Scientist: The target is an actinomycete FMN-binding protein with a flavin reductase domain.

Target sequence: MPTSTSPSGHAPAVRREASDGEAYRRAMGRFPTGVAILTQGCGPLTRAVTVNSVTSVSLDPQLLSVCLGEDSTVLEPLLRAGHFTVNLLSSAQRESCARFAGRSRPTGADAHEELGGSRGDNGCLVVEGALAALECRVDGTVRAGDHVIVLGRVETLHHGPAEAEPLVFYGGGYRWLAPPAPGPR

Starting binder, 66 residues: SKNYTLDDIRFGIDTLREQWRNGWISKEEMEKLVKQFFKVIKKSDFPEKDKEELRRKLYEILKESQ

Where does the binder sit?

Colleague: Across the target's loop at P44 and L45, reaching its R80, H112, E113 and R119. All structures and binding effects here are computed, not measured.

Scientist: What about N to D at position 3, D to Q at 7 and Q to Y at 36?

Colleague: The binder's N3 hydrogen-bonds to the target's H112 and E113, while D7 grazes R119 and Q36 grazes P44. The variant is predicted to be very harmful. No reliable pose emerges; an acid near E113 may be repelled.

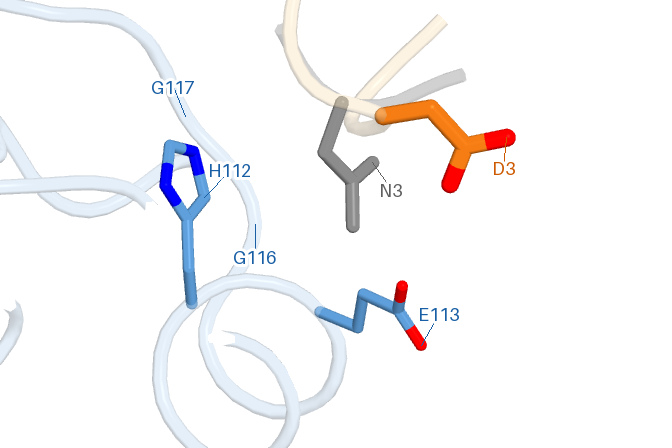
N to D at 3, overlaid on the earlier pose near H112 and E113, with old side chains gray, new ones orange and target residues blue. The close-ups each come from a single predicted structure, whose polar contacts are dashed; only those that persist from model to model count as bonds in the text.

Scientist: And N to D at 3, with I to V at 9 and F to W at 37?

Colleague: The binder's I9 skims the target's P44, and F37 rests against P44 and L45. Predicted affinity decreases sharply, leaving the placement uncertain. Tryptophan may be too bulky, though D3 is again a suspect.

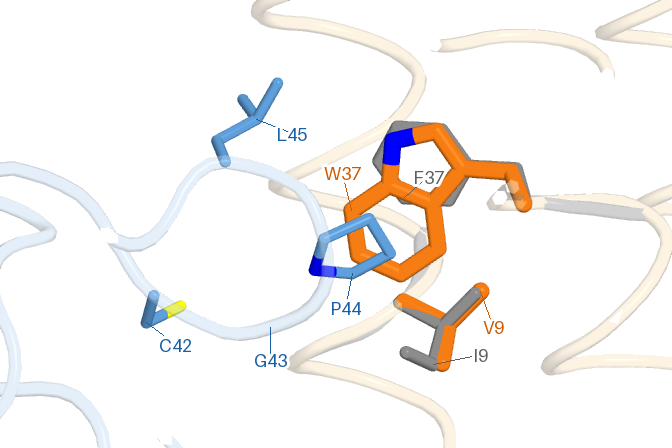
F to W at 37 and I to V at 9, overlaid on the earlier pose near P44 and L45.

Scientist: Y to F at 4, I to L at 9 and L to W at 33?

Colleague: The binder's Y4 lies against the target's H112 and hydrogen-bonds to E113, I9 skims P44, and L33 covers L45. This is predicted to diminish binding greatly, with no dependable pose. Phenylalanine cannot make that hydrogen bond, and tryptophan might crowd the loop.

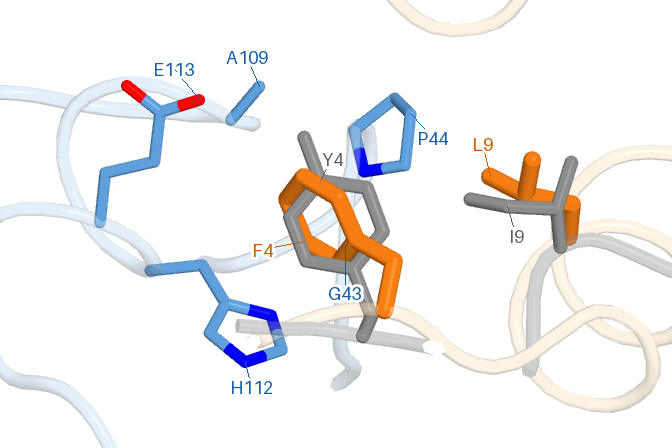
Y to F at 4 and I to L at 9, near P44, H112 and E113.

Scientist: Q to S at 36 and V to I at 40?

Colleague: Both are in the binder's second helix, where Q36 grazes the target's P44 and V40 sits against it. The pair is predicted to boost binding greatly, giving the best design so far. Now S36, I40 and L33 all meet P44, although F37 leaves L45. A smaller side chain beside a larger hydrophobic one may fit the proline ring better.

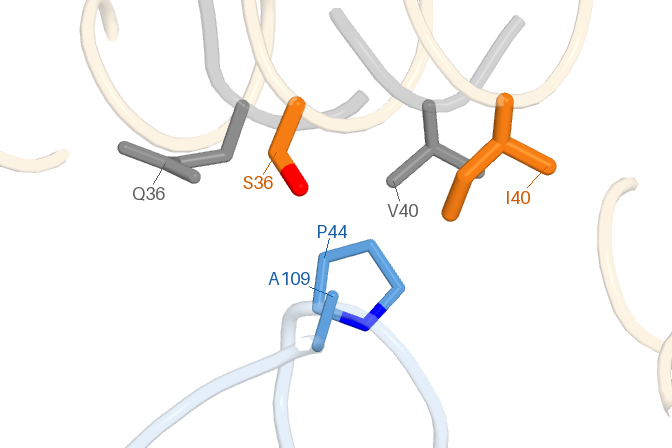
V to I at 40 and Q to S at 36, near P44 and A109.

Scientist: Building on that, N to K at 3, T to K at 5 and D to S at 7?

Colleague: The binder's N3 and T5 have no lasting contacts here, and D7 just reaches the target's R119. Predicted affinity decreases steeply, and the pose is unresolved. Extra positive charge may be unwelcome near that arginine.

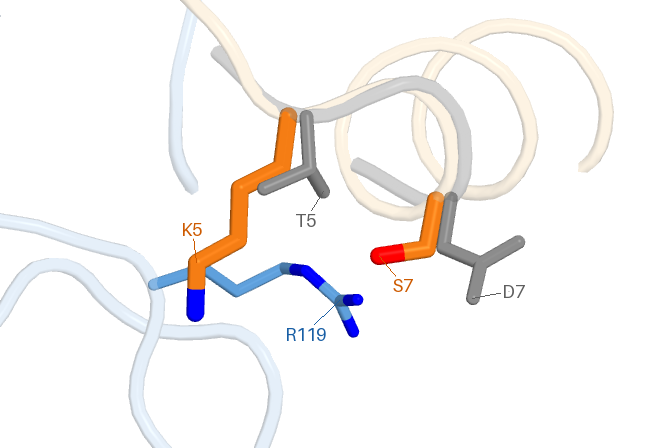
D to S at 7 and T to K at 5, overlaid on the earlier pose near R119.

Scientist: Y to M at 4, F to Y at 37 and I to V at 40?

Colleague: The binder's Y4 now lies against the target's G43 and H112, while F37 and I40 touch P44. These are predicted to be very harmful. Yet those contacts survive, with M4 adding P44 and Y37 adding L45, so contacts alone don't explain the loss.

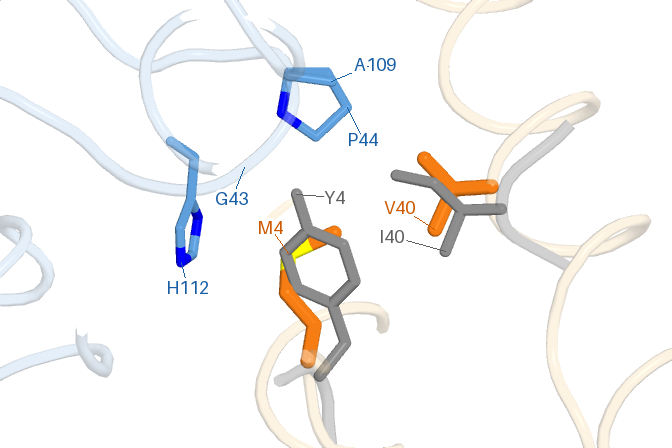
Y to M at 4 and I to V at 40, near G43, P44 and H112.

Scientist: Y to E at 4 and W to M at 24?

Colleague: Besides Y4's contacts, the binder's loop residue W24 leans on the target's R80. The variant is predicted to diminish binding severely and has no trustworthy pose. Aromatic rings suit histidine and arginine, so losing both may loosen each end of the interface.

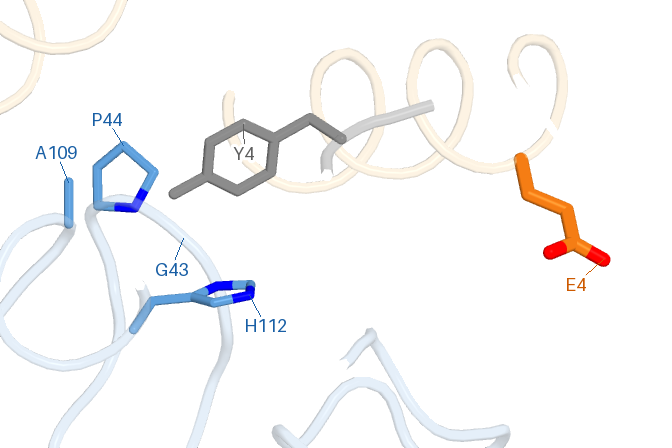
Y to E at 4, overlaid on the earlier pose near G43 and H112.

Scientist: Y to F at 4 and T to N at 15?

Colleague: Y4 has the same partners, and T15, in the binder's first helix, touches the target's L45. Predicted affinity decreases greatly. F4 keeps G43 and H112 and adds A109, and N15 still meets L45, but the binder's D8 no longer nestles against R119. Asparagine, lacking threonine's methyl group, may suit leucine poorly.

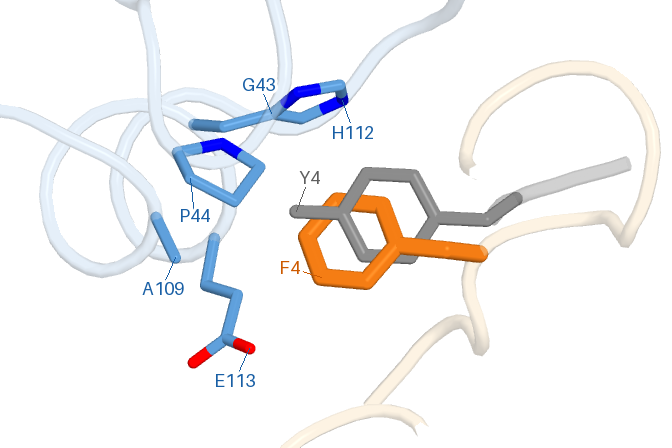
Y to F at 4, near G43, A109 and H112.

Scientist: D to M at 8 and L to I at 33?

Colleague: The binder's D8 forms a salt bridge with the target's R119, and L33 spans P44 and L45. The pair is predicted to be harmless, about level with the best design so far, which stays. M8 touches C42, H112 and R119, while I33 keeps only L45. The binder's D7 takes up a salt bridge to R119 and Y4 hydrogen-bonds to E113, perhaps compensating.

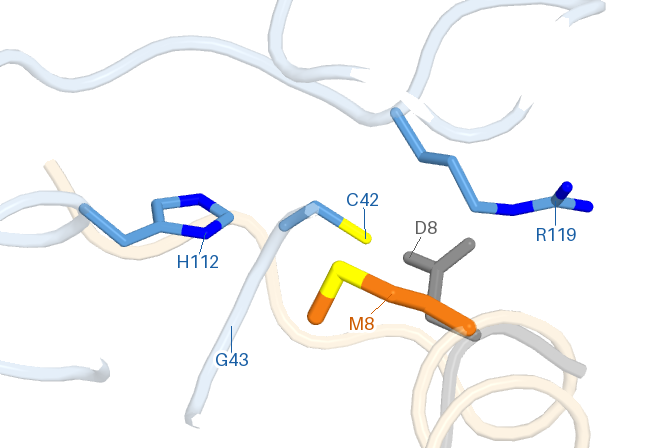
D to M at 8, near C42, H112 and R119.

Scientist: Y to E at 4, S to L at 36 and F to M at 37?

Colleague: The binder's Y4 meets the target's G43 and H112; S36 and F37 meet P44. This is predicted to be highly harmful, with no clear placement. Glutamate may clash with E113's charge, or leucine may crowd P44.

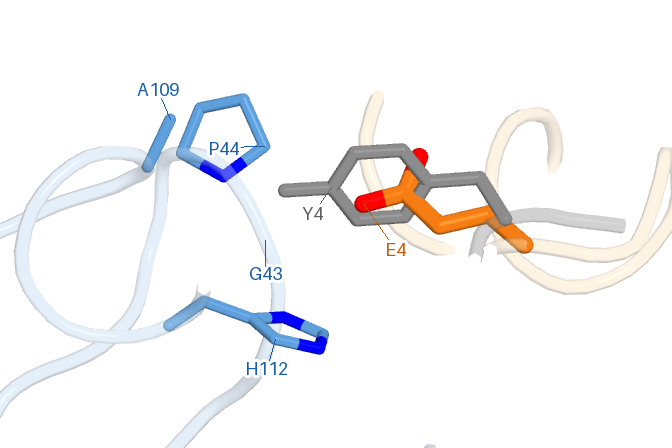
Y to E at 4, overlaid on the earlier pose near G43 and H112.

Scientist: F to Y at 11, K to R at 51 and Y to N at 59?

Colleague: The binder's F11 lies against the target's R119 and G123, while K51 and Y59, in its third helix, make no stable contact. Predicted affinity increases, and this becomes the best design so far. Y11 keeps the same partners, and R51 and N59 stay off the target, so the contacts don't reveal which replacement helps.

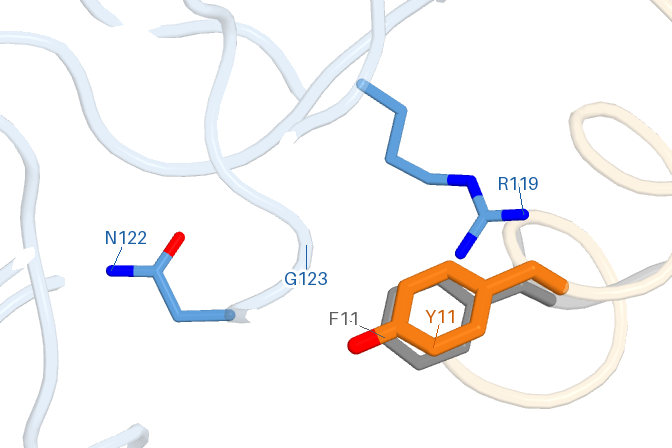
F to Y at 11, near R119, N122 and G123.

Scientist: From there, Y to D at 4, Q to R at 19 and L to V at 33?

Colleague: The binder's Y4 meets the target's G43 and H112, Q19 grazes L45, and L33 spans P44 and L45. The variant is predicted to diminish binding greatly. The binder shifts: D4 pairs with R119, V33 keeps only P44, and Y11 loses both partners. R19 reaches the target's Q40, L45 and P77 but nears the like-charged R47. New salt bridges apparently cannot offset the disruption.

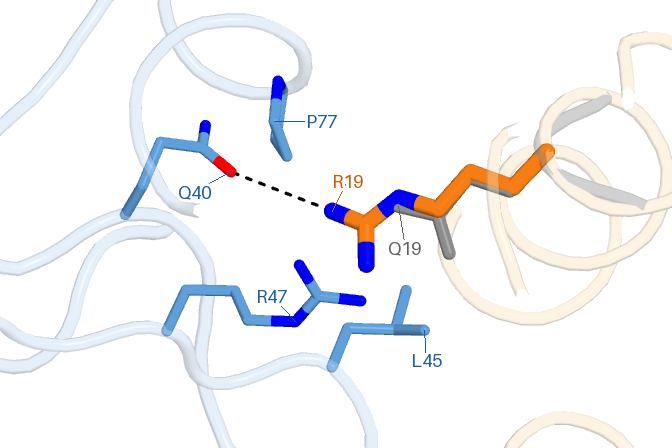
Q to R at 19, with the old binder overlaid on the new pose near the target's Q40, L45, R47 and P77.

Scientist: Y to R at 4, L to M at 16 and E to D at 29?

Colleague: Beyond Y4's contacts, the binder's L16 skims the target's L45, and E29 forms a salt bridge with R47. A large decrease in affinity is predicted, without a settled pose. Arginine may fit poorly where the ring sat, and the shorter aspartate may miss R47.

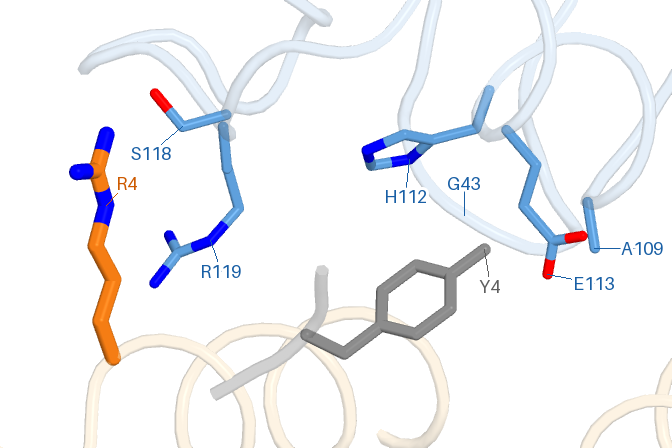
Y to R at 4, overlaid on the earlier pose near H112, E113 and R119.

Scientist: D to S at 8, G to F at 12 and L to E at 33?

Colleague: The binder's D8 pairs with the target's R119, G12 lightly touches L45, and L33 covers P44 and L45. These are predicted to be very harmful, and no credible pose remains. Phenylalanine may not fit glycine's space, and glutamate puts charge against a nonpolar patch.

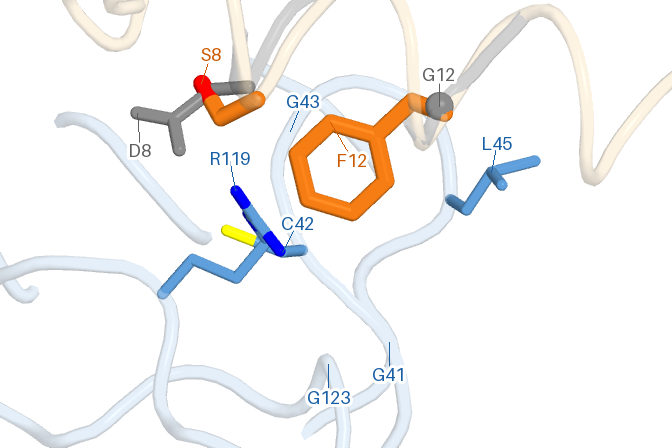
G to F at 12 and D to S at 8, overlaid on the earlier pose near L45 and R119.

Scientist: S to Y at 1, Y to D at 11 and Q to M at 19?

Colleague: The binder's S1 grazes the target's E113, Y11 lies against R119 and G123, and Q19 grazes L45. Predicted affinity decreases sharply. In a shifted pose, Y1 hydrogen-bonds to D110 and M19 skims R47 and P77, but D11 holds nothing and D8's salt bridge breaks. Position 11 may need a ring more than a complementary charge.

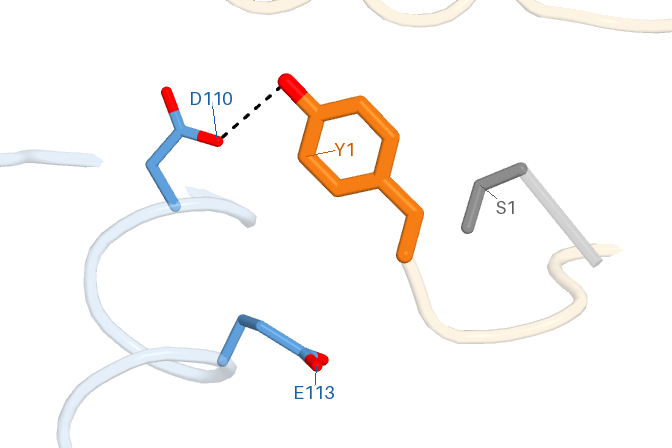
S to Y at 1, with the old binder overlaid on the new pose near D110 and E113.

Scientist: W to S at 24, L to F at 33 and I to V at 40?

Colleague: The binder's W24 rests on the target's R80, L33 on P44 and L45, and I40 on P44. This is predicted to diminish binding greatly. The binder moves, with S24 touching E76 and R80, V40 keeping P44, and F33 trading P44 for R47, T107 and G108. The larger ring may force that move.

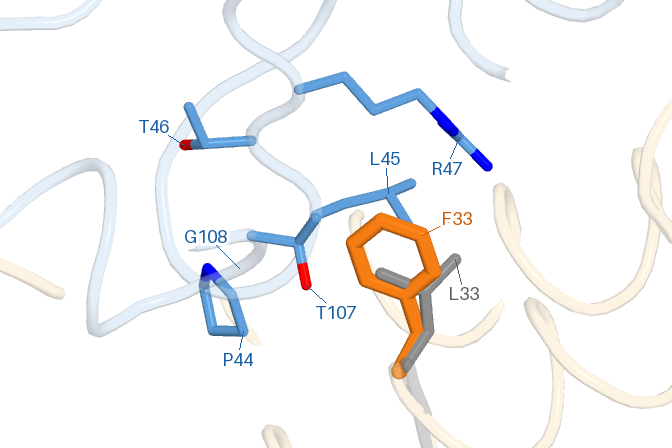
L to F at 33, with the old binder overlaid on the new pose near P44, L45, R47 and T107.

Scientist: G to E at 12, W to L at 24 and L to V at 33?

Colleague: The binder's G12 borders the target's L45, W24 meets R80, and L33 spans P44 and L45. The variant is predicted to be very harmful, with an uncertain pose. Glutamate may crowd L45 while the smaller side chains cover less surface.

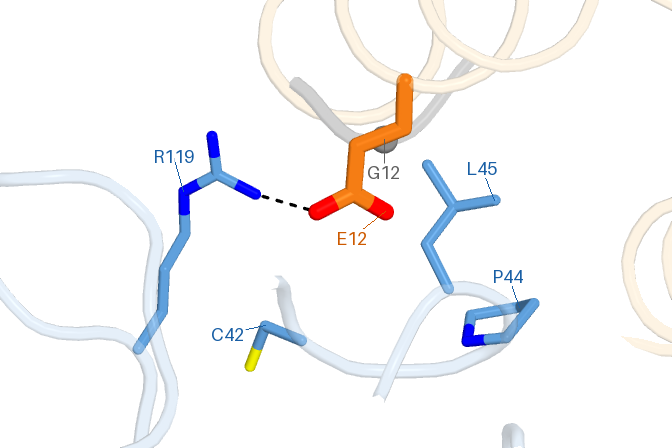
G to E at 12, near P44, L45 and R119.

Scientist: Which design is best overall?

Colleague: The one combining Q to S at 36, V to I at 40, F to Y at 11, K to R at 51 and Y to N at 59. Its interface is modelled confidently, and its predicted affinity is far above the start's.

Final sequence: SKNYTLDDIRYGIDTLREQWRNGWISKEEMEKLVKSFFKIIKKSDFPEKDREELRRKLNEILKESQ

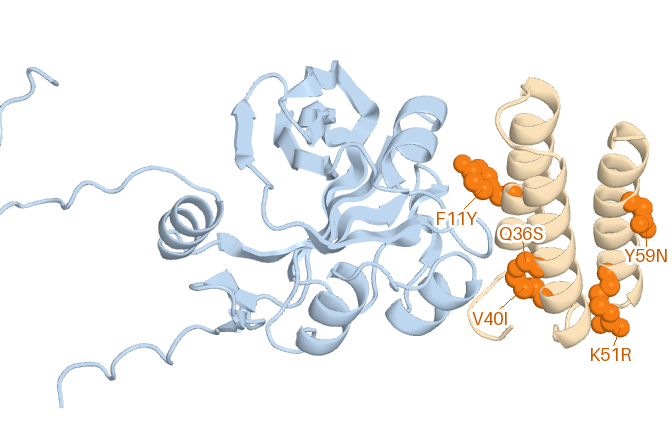
The final complex, with the target pale blue, the binder pale orange and changed side chains as orange spheres.

Scientist: So what does this target want?

Colleague: The predictions favor a snug, largely nonpolar cover for its P44 and L45, from the binder's T15, L33, S36, F37 and I40. Around that, they favor aromatic rings: Y4 against the target's H112, Y11 against R119 and G123, and W24 against R80. The binder's acidic D7 and D8 pair with R119, and E29 with R47, though methionine at 8 is tolerated alongside isoleucine at 33.

They disfavor replacing Y4 or W24, removing the ring at 11, enlarging G12, and putting bulk or charge at 33. Since replacements always come in groups, each single-position preference remains an inference.